The target was a phage tail assembly protein from Aestuariivirga sp.

Target sequence: MTDTARVKLVRPFRVEERMITEVTIRRPKVRDLRALEKVREPGVTELDQSIAMTATLCDLSTEAMDEMDAADFAAVSVVLGSFLPKAPA

Starting nanobody, numbered sequentially along its chain: EVQLVESGGGLVQPGGSLRLSCAASGFLILPFRNIGWVRRAPGKGEELVARIRVGYSSTSYADSVKGRFTISADISKNTAYLQMNSLRVEDTAVYYCAKLRSSDSDSVSNVEYWGQGTLVTVSS

Folding the sequences together gives this model.
Amino acid sequence: MTDTARVKLVRPFRVEERMITEVTIRRPKVRDLRALEKVREPGVTELDQSIAMTATLCDLSTEAMDEMDAADFAAVSVVLGSFLPKAPA
Amino acid sequence: EVQLVESGGGLVQPGGSLRLSCAASGFLILPFRNIGWVRRAPGKGEELVARIRVGYSSTSYADSVKGRFTISADISKNTAYLQMNSLRVEDTAVYYCAKLRSSDSDSVSNVEYWGQGTLVTVSS
Repeated sequence: MTDTARVKLVRPFRVEERMITEVTIRRPKVRDLRALEKVREPGVTELDQSIAMTATLCDLSTEAMDEMDAADFAAVSVVLGSFLPKAPA
Repeated sequence: EVQLVESGGGLVQPGGSLRLSCAASGFLILPFRNIGWVRRAPGKGEELVARIRVGYSSTSYADSVKGRFTISADISKNTAYLQMNSLRVEDTAVYYCAKLRSSDSDSVSNVEYWGQGTLVTVSS
């Protein structure tokens, strides 16, 4: 339950006074899945859901996520996808 | 510009198999997004044959293809797939990759972006 993955960013970005050069993404717990369901409202897109979950698992704010390069976000999203529970048994 | 480009269609005998690919550009196949395959047989309406919610890999299939078709997505390649096994003549159609608005509907009105289509012909 402590498995994490590190993703080195191609385009580091600044959050306040810190330069973010890599992100560490943890595996989701049930509480993370429950929290995602609670933010589901009219107008919340699939992209918003991906951003919110990624922010939580990387211990970043969604404001910080907004500064991440889109290609780097795509690379992090591959890891997120690999951590999600798979429906087929 | 959003594009969905299908490939892998062609002529195949009944009982055969084909694998369709859908390469996305202009948007990412991200976790929680919904991708589907819609087919249009000659002179017939549109049928959503398969749908996947990316990441969870939860899927839904039309009864006409259940057990024979498998949808999948590969986030790293920005590509979705439809594996079609045990093909029948009635599977002959143009197959369209589709980005769906949500996971809540199997109606083609739920399609946000359409691909160009690839022809699958099942014939002896």

Every structure and binding outcome described here was predicted by computation rather than measured.

Trial 1 made F32L in the starting binder, the first template, and was expected to weaken the complex. In CDR1, F32 had rested against target L36, Q49, S50, M53 and L84. The leucine variant could not be placed reliably, suggesting that a smaller hydrophobic group filled this site poorly.

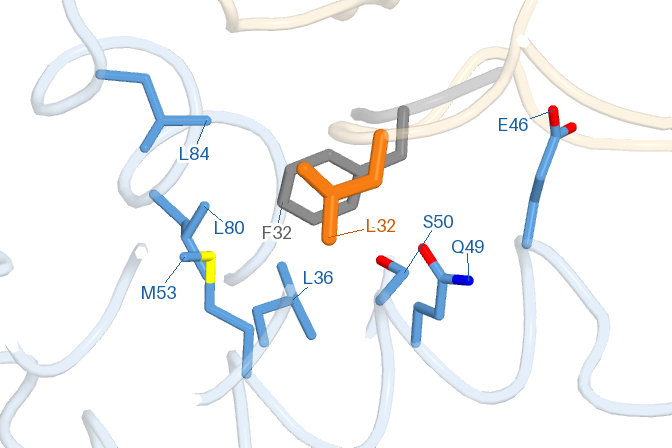
F32L, with the old side chain in gray, the new in orange, and target residues including L36, M53 and L84 in blue. Here and below, any dashes link polar atoms that lie close in one sampled model; the discussion ignores those that don't recur across predictions.

As a result of Y56F in trial 2, predicted affinity decreased. In CDR2, Y56 had touched target L84 and P85, with a backbone hydrogen bond to A87. Removing the hydroxyl left the binding geometry uncertain, which those contacts did not explain.

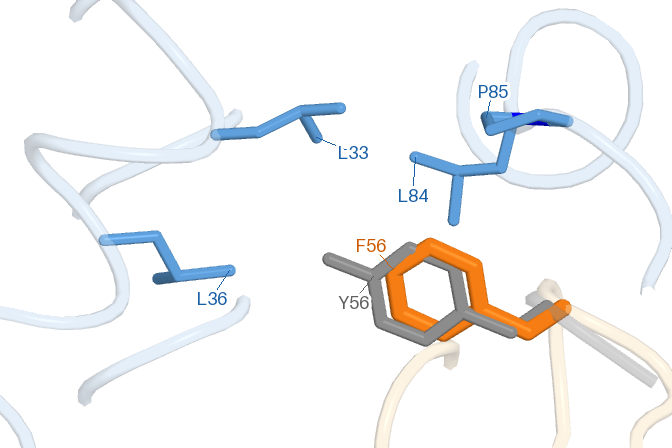
Y56F beside target L33, L36, L84 and P85.

Owing to R53E in trial 3, the modelled complex strengthened greatly. This CDR2 position exchanged a hydrogen bond to target Q49 for a salt bridge with target R40, and binder Y56 gained contact with target L33. Reversing the charge plausibly turned repulsion into attraction. This variant became the template.

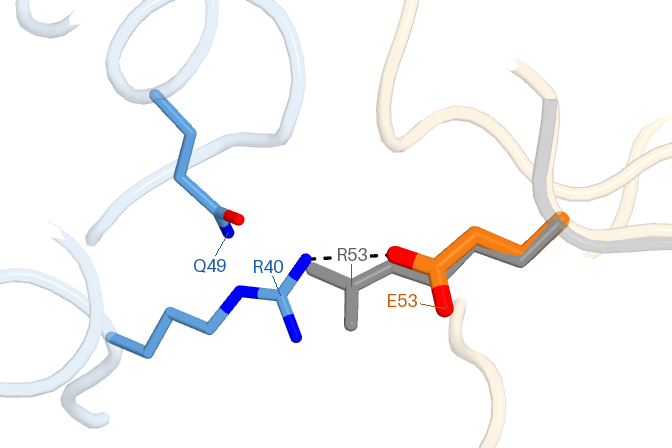
R53E beside target R40 and Q49.

In trial 4, L28M+Y56F left the binder with a tighter predicted hold, and both substitutions entered the template. CDR1 residue 28 shifted from target A74 to F73, while residue 56 traded target L33 for M53. Binder L30, P31 and F32 also rearranged their contacts, with P31 losing its hydrogen bond to target S50. Y56F had been tried alone only on a different template, so neither substitution could take the credit.

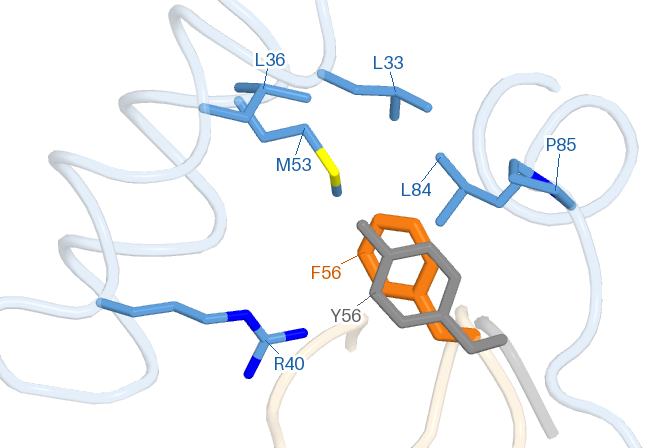
Y56F beside target L33, M53, L84 and P85.

Trial 5, F56D, was a heavy loser for predicted binding. The ring had lain against target M53, L84 and P85, and with aspartate no dependable arrangement emerged. A short, charged side chain probably suited that nonpolar surface badly.

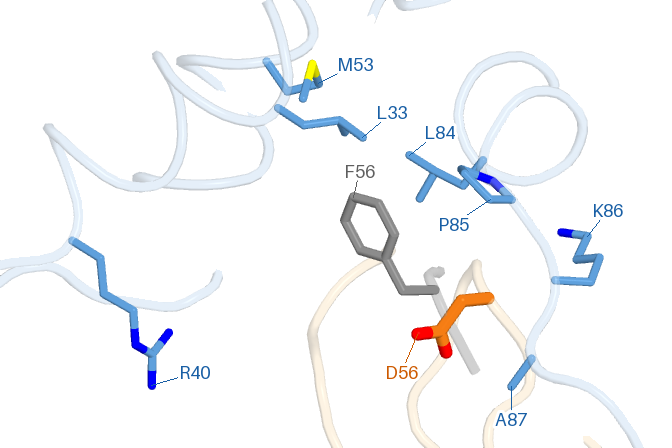
F56D beside target M53, L84, P85 and A87.

With S57F in trial 6, the complex was predicted to form far less readily. The CDR2 serine had only grazed target K86 and A87, whereas phenylalanine lay along P85 through P88. However, binder G55 lost its hydrogen bond to target K86, and binder L30 and F56 parted from target F73 and L84, respectively. Accommodating the ring apparently cost more than it returned.

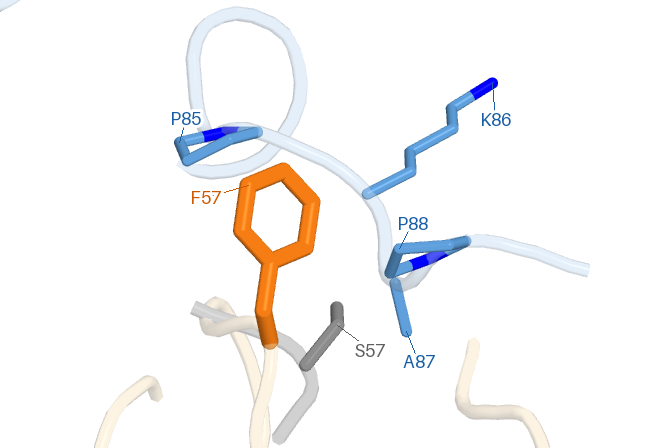
S57F beside target P85, K86, A87 and P88, with the old binder laid onto the new pose.

Trial 7, L30F, was expected to weaken the complex severely. This CDR1 leucine had contacted target S50 and F73, and the variant had no trustworthy placement. The larger, stiffer side chain may have fitted the space poorly.

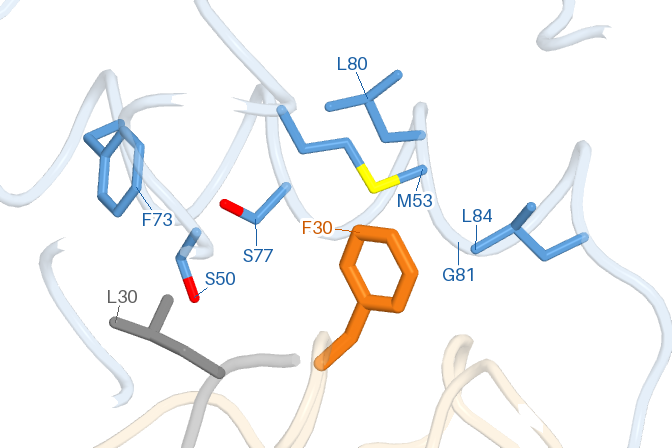
L30F beside target S50, F73, L80 and L84.

As a result of S57E in trial 8, computed affinity increased, and the template took on the substitution. Where serine had made only glancing contact, glutamate settled against target K86. Opposite charges may have helped, although no salt bridge appeared. Binder P31 recovered target L80 and its hydrogen bond to S50, and binder F32 regained target L36, while binder M28, L30 and P31 gave up contacts acquired in trial 4.

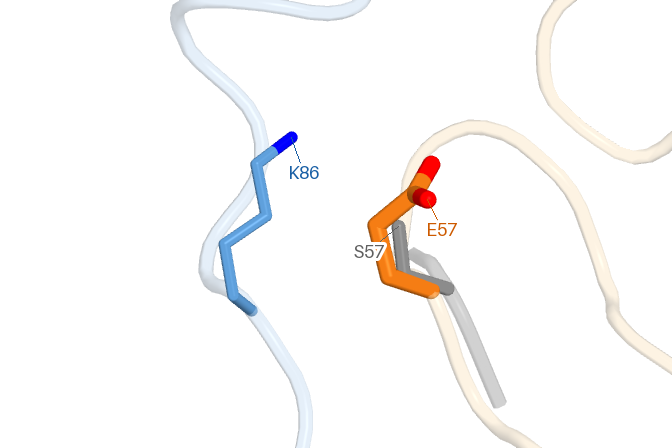
S57E beside target K86.

Owing to R33K in trial 9, the modelled complex weakened. Lysine at this CDR1 position still touched target E46 but lacked arginine's salt bridge. The reach and shape of the guanidinium group seemed to matter beyond its charge.

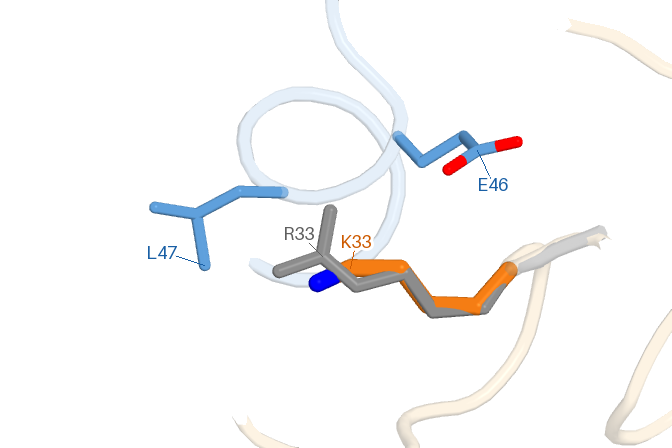
R33K beside target E46 and L47.

In trial 10, G55A left the binder with a far looser predicted hold. The backbone of this CDR2 glycine had hydrogen-bonded to target K86, and with alanine the binding mode became uncertain. The added methyl group may have crowded the site or disfavored a loop shape accessible to glycine.

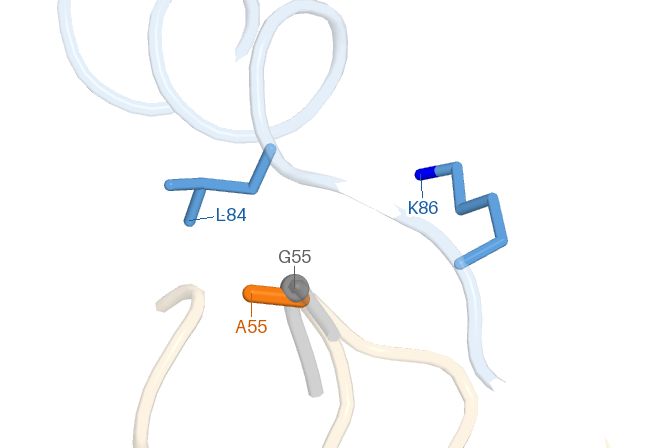
G55A beside target L84 and K86.

Trial 11, P31S, lost badly on predicted binding. The CDR1 proline had leaned on target L80 while its backbone hydrogen-bonded to target S50. Serine gave no convincing bound structure, perhaps because it removed both nonpolar surface and loop rigidity.

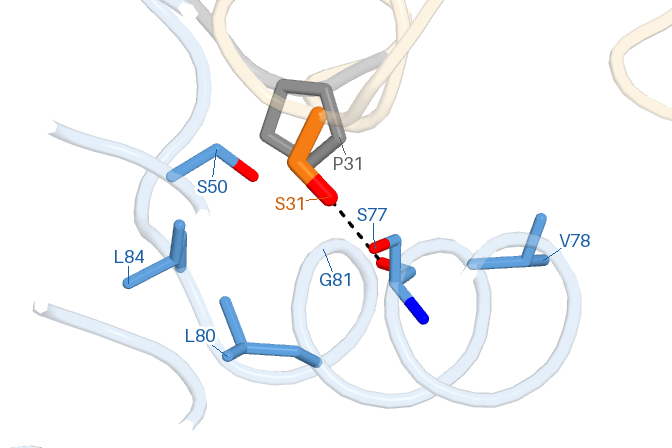
P31S beside target S50, S77 and L80.

With K99D in trial 12, the complex was expected to form less readily. The CDR3 lysine had made a salt bridge with target E46, whereas aspartate found no lasting partner. Binder R33 also lost its salt bridge to that glutamate, and binder N34 its hydrogen bonds. A negative charge here probably unsettled the whole polar network.

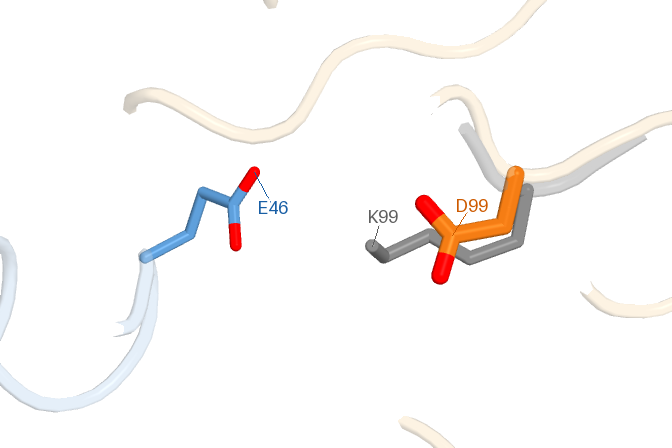
K99D beside target E46.

Trial 13, E53D, was expected to weaken the complex greatly. Aspartate kept the charge but lost the salt bridge with target R40, presumably because it was one methylene too short. The polar links from binder R33 and N34 to target E46 disappeared as well.

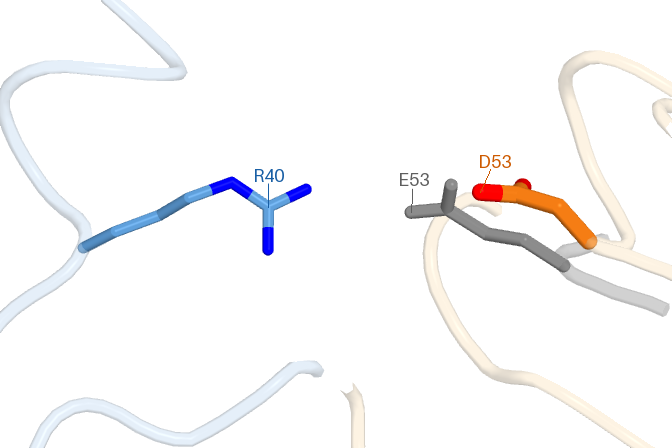
E53D beside target R40.

As a result of P31L+F32E in trial 14, predicted affinity fell steeply. The original pair had covered a surface including target L36, M53, L80 and L84, and the variant could not be positioned with any certainty. Losing proline's rigidity or bringing charge into a largely nonpolar site could have been responsible, but the trial did not separate them.

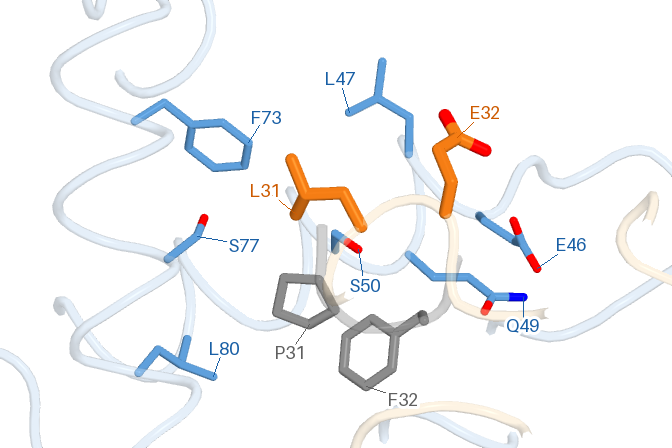
P31L+F32E beside target Q49, S50, F73 and L80.

Owing to F32T in trial 15, the computed complex weakened. Threonine hydrogen-bonded to target S50 and the backbone of E46, but missed the ring's nonpolar partners L36, M53 and L84. Binder P31 lost its bond to target S50, and binder F56 left target L33 and L36. The new hydrogen bonds, even with added contacts from binder M28 and L30, apparently could not replace aromatic packing.

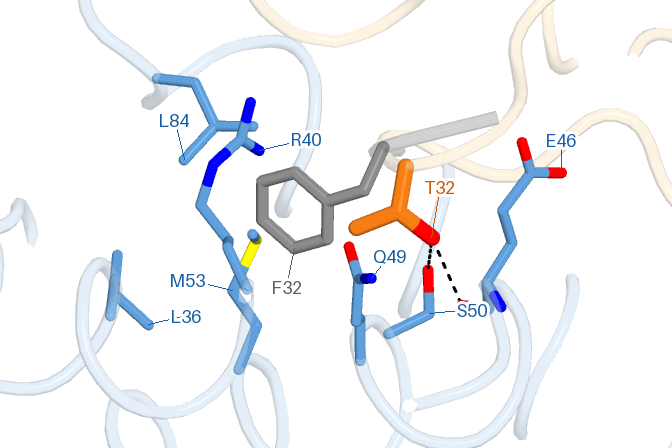
F32T beside target L36, E46, S50, M53 and L84.

In trial 16, R33S+S58G left the binder with a looser predicted hold. Serine 33 merely brushed target E46, without the salt bridge, while CDR2 residue 58 stayed at the fringe of target A87. Extra contacts from binder L30 and P31 did not compensate. The missing bridge was the likelier cause, though neither substitution was tested alone.

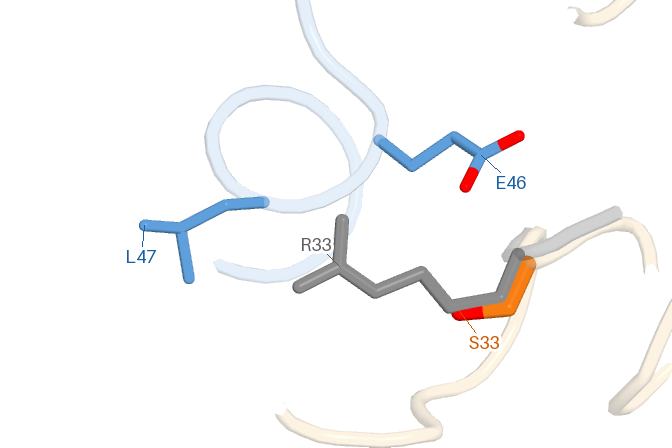
R33S beside target E46 and L47.

Trial 17 repeated L30F on the template now carrying S57E, and it was again a heavy loser for predicted binding. This time the ring could be located, against target L80 and L84 and away from leucine's partner F73. That shift was consistent with a poor fit in the original space.

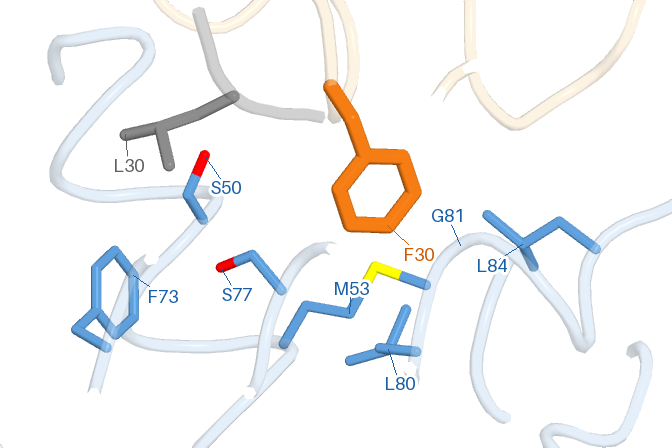
L30F beside target F73, L80 and L84.

With F56V in trial 18, the complex was predicted to form less readily. Valine retained target L84 and the backbone hydrogen bond to A87, but lost target L33, L36 and P85. It was probably too small to span the patch.

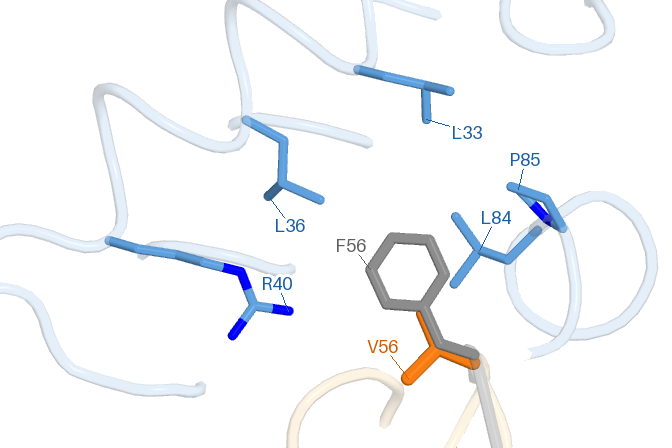
F56V beside target L33, L36, L84 and P85.

The best design overall was the template from trial 8, carrying L28M+R53E+Y56F+S57E. It was predicted to bind far better than the starting nanobody, with a confidently modelled interface.

Its sequence: EVQLVESGGGLVQPGGSLRLSCAASGFMILPFRNIGWVRRAPGKGEELVARIEVGFESTSYADSVKGRFTISADISKNTAYLQMNSLRVEDTAVYYCAKLRSSDSDSVSNVEYWGQGTLVTVSS

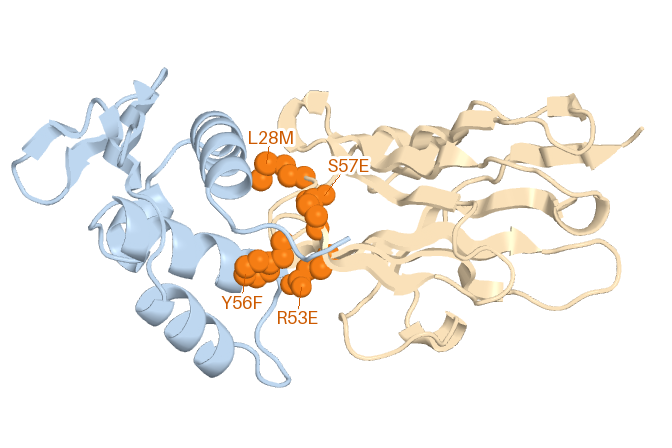
The whole final complex, with the target pale blue, the binder pale orange, and side chains that differ from the start as orange spheres.

Taken together, the predictions favored a closely fitted nonpolar core supported by matched charges. In the binder's core, they favored leucine at 30 against target F73, proline at 31 against target L80, phenylalanine at 32 against target L36, M53 and L84, and an aromatic ring at 56 against target L84 and P85. Glycine at 55 and the backbone of 56 held target K86 and A87. Binder M28 touched target A74, and framework I75 and S76 touched target V78, but no trial isolated their contributions.

Among the charges, the predictions favored glutamate at binder 53 for target R40, glutamate at binder 57 beside target K86, and binder R33 and K99, accompanied by N34, around target E46. They disfavored phenylalanine at binder 30 or 57, smaller side chains in place of the rings at 32 and 56, and aspartate at 56 or 99. Even the conservative R33K, E53D and G55A reduced predicted binding, so length and shape appeared to matter alongside chemical class.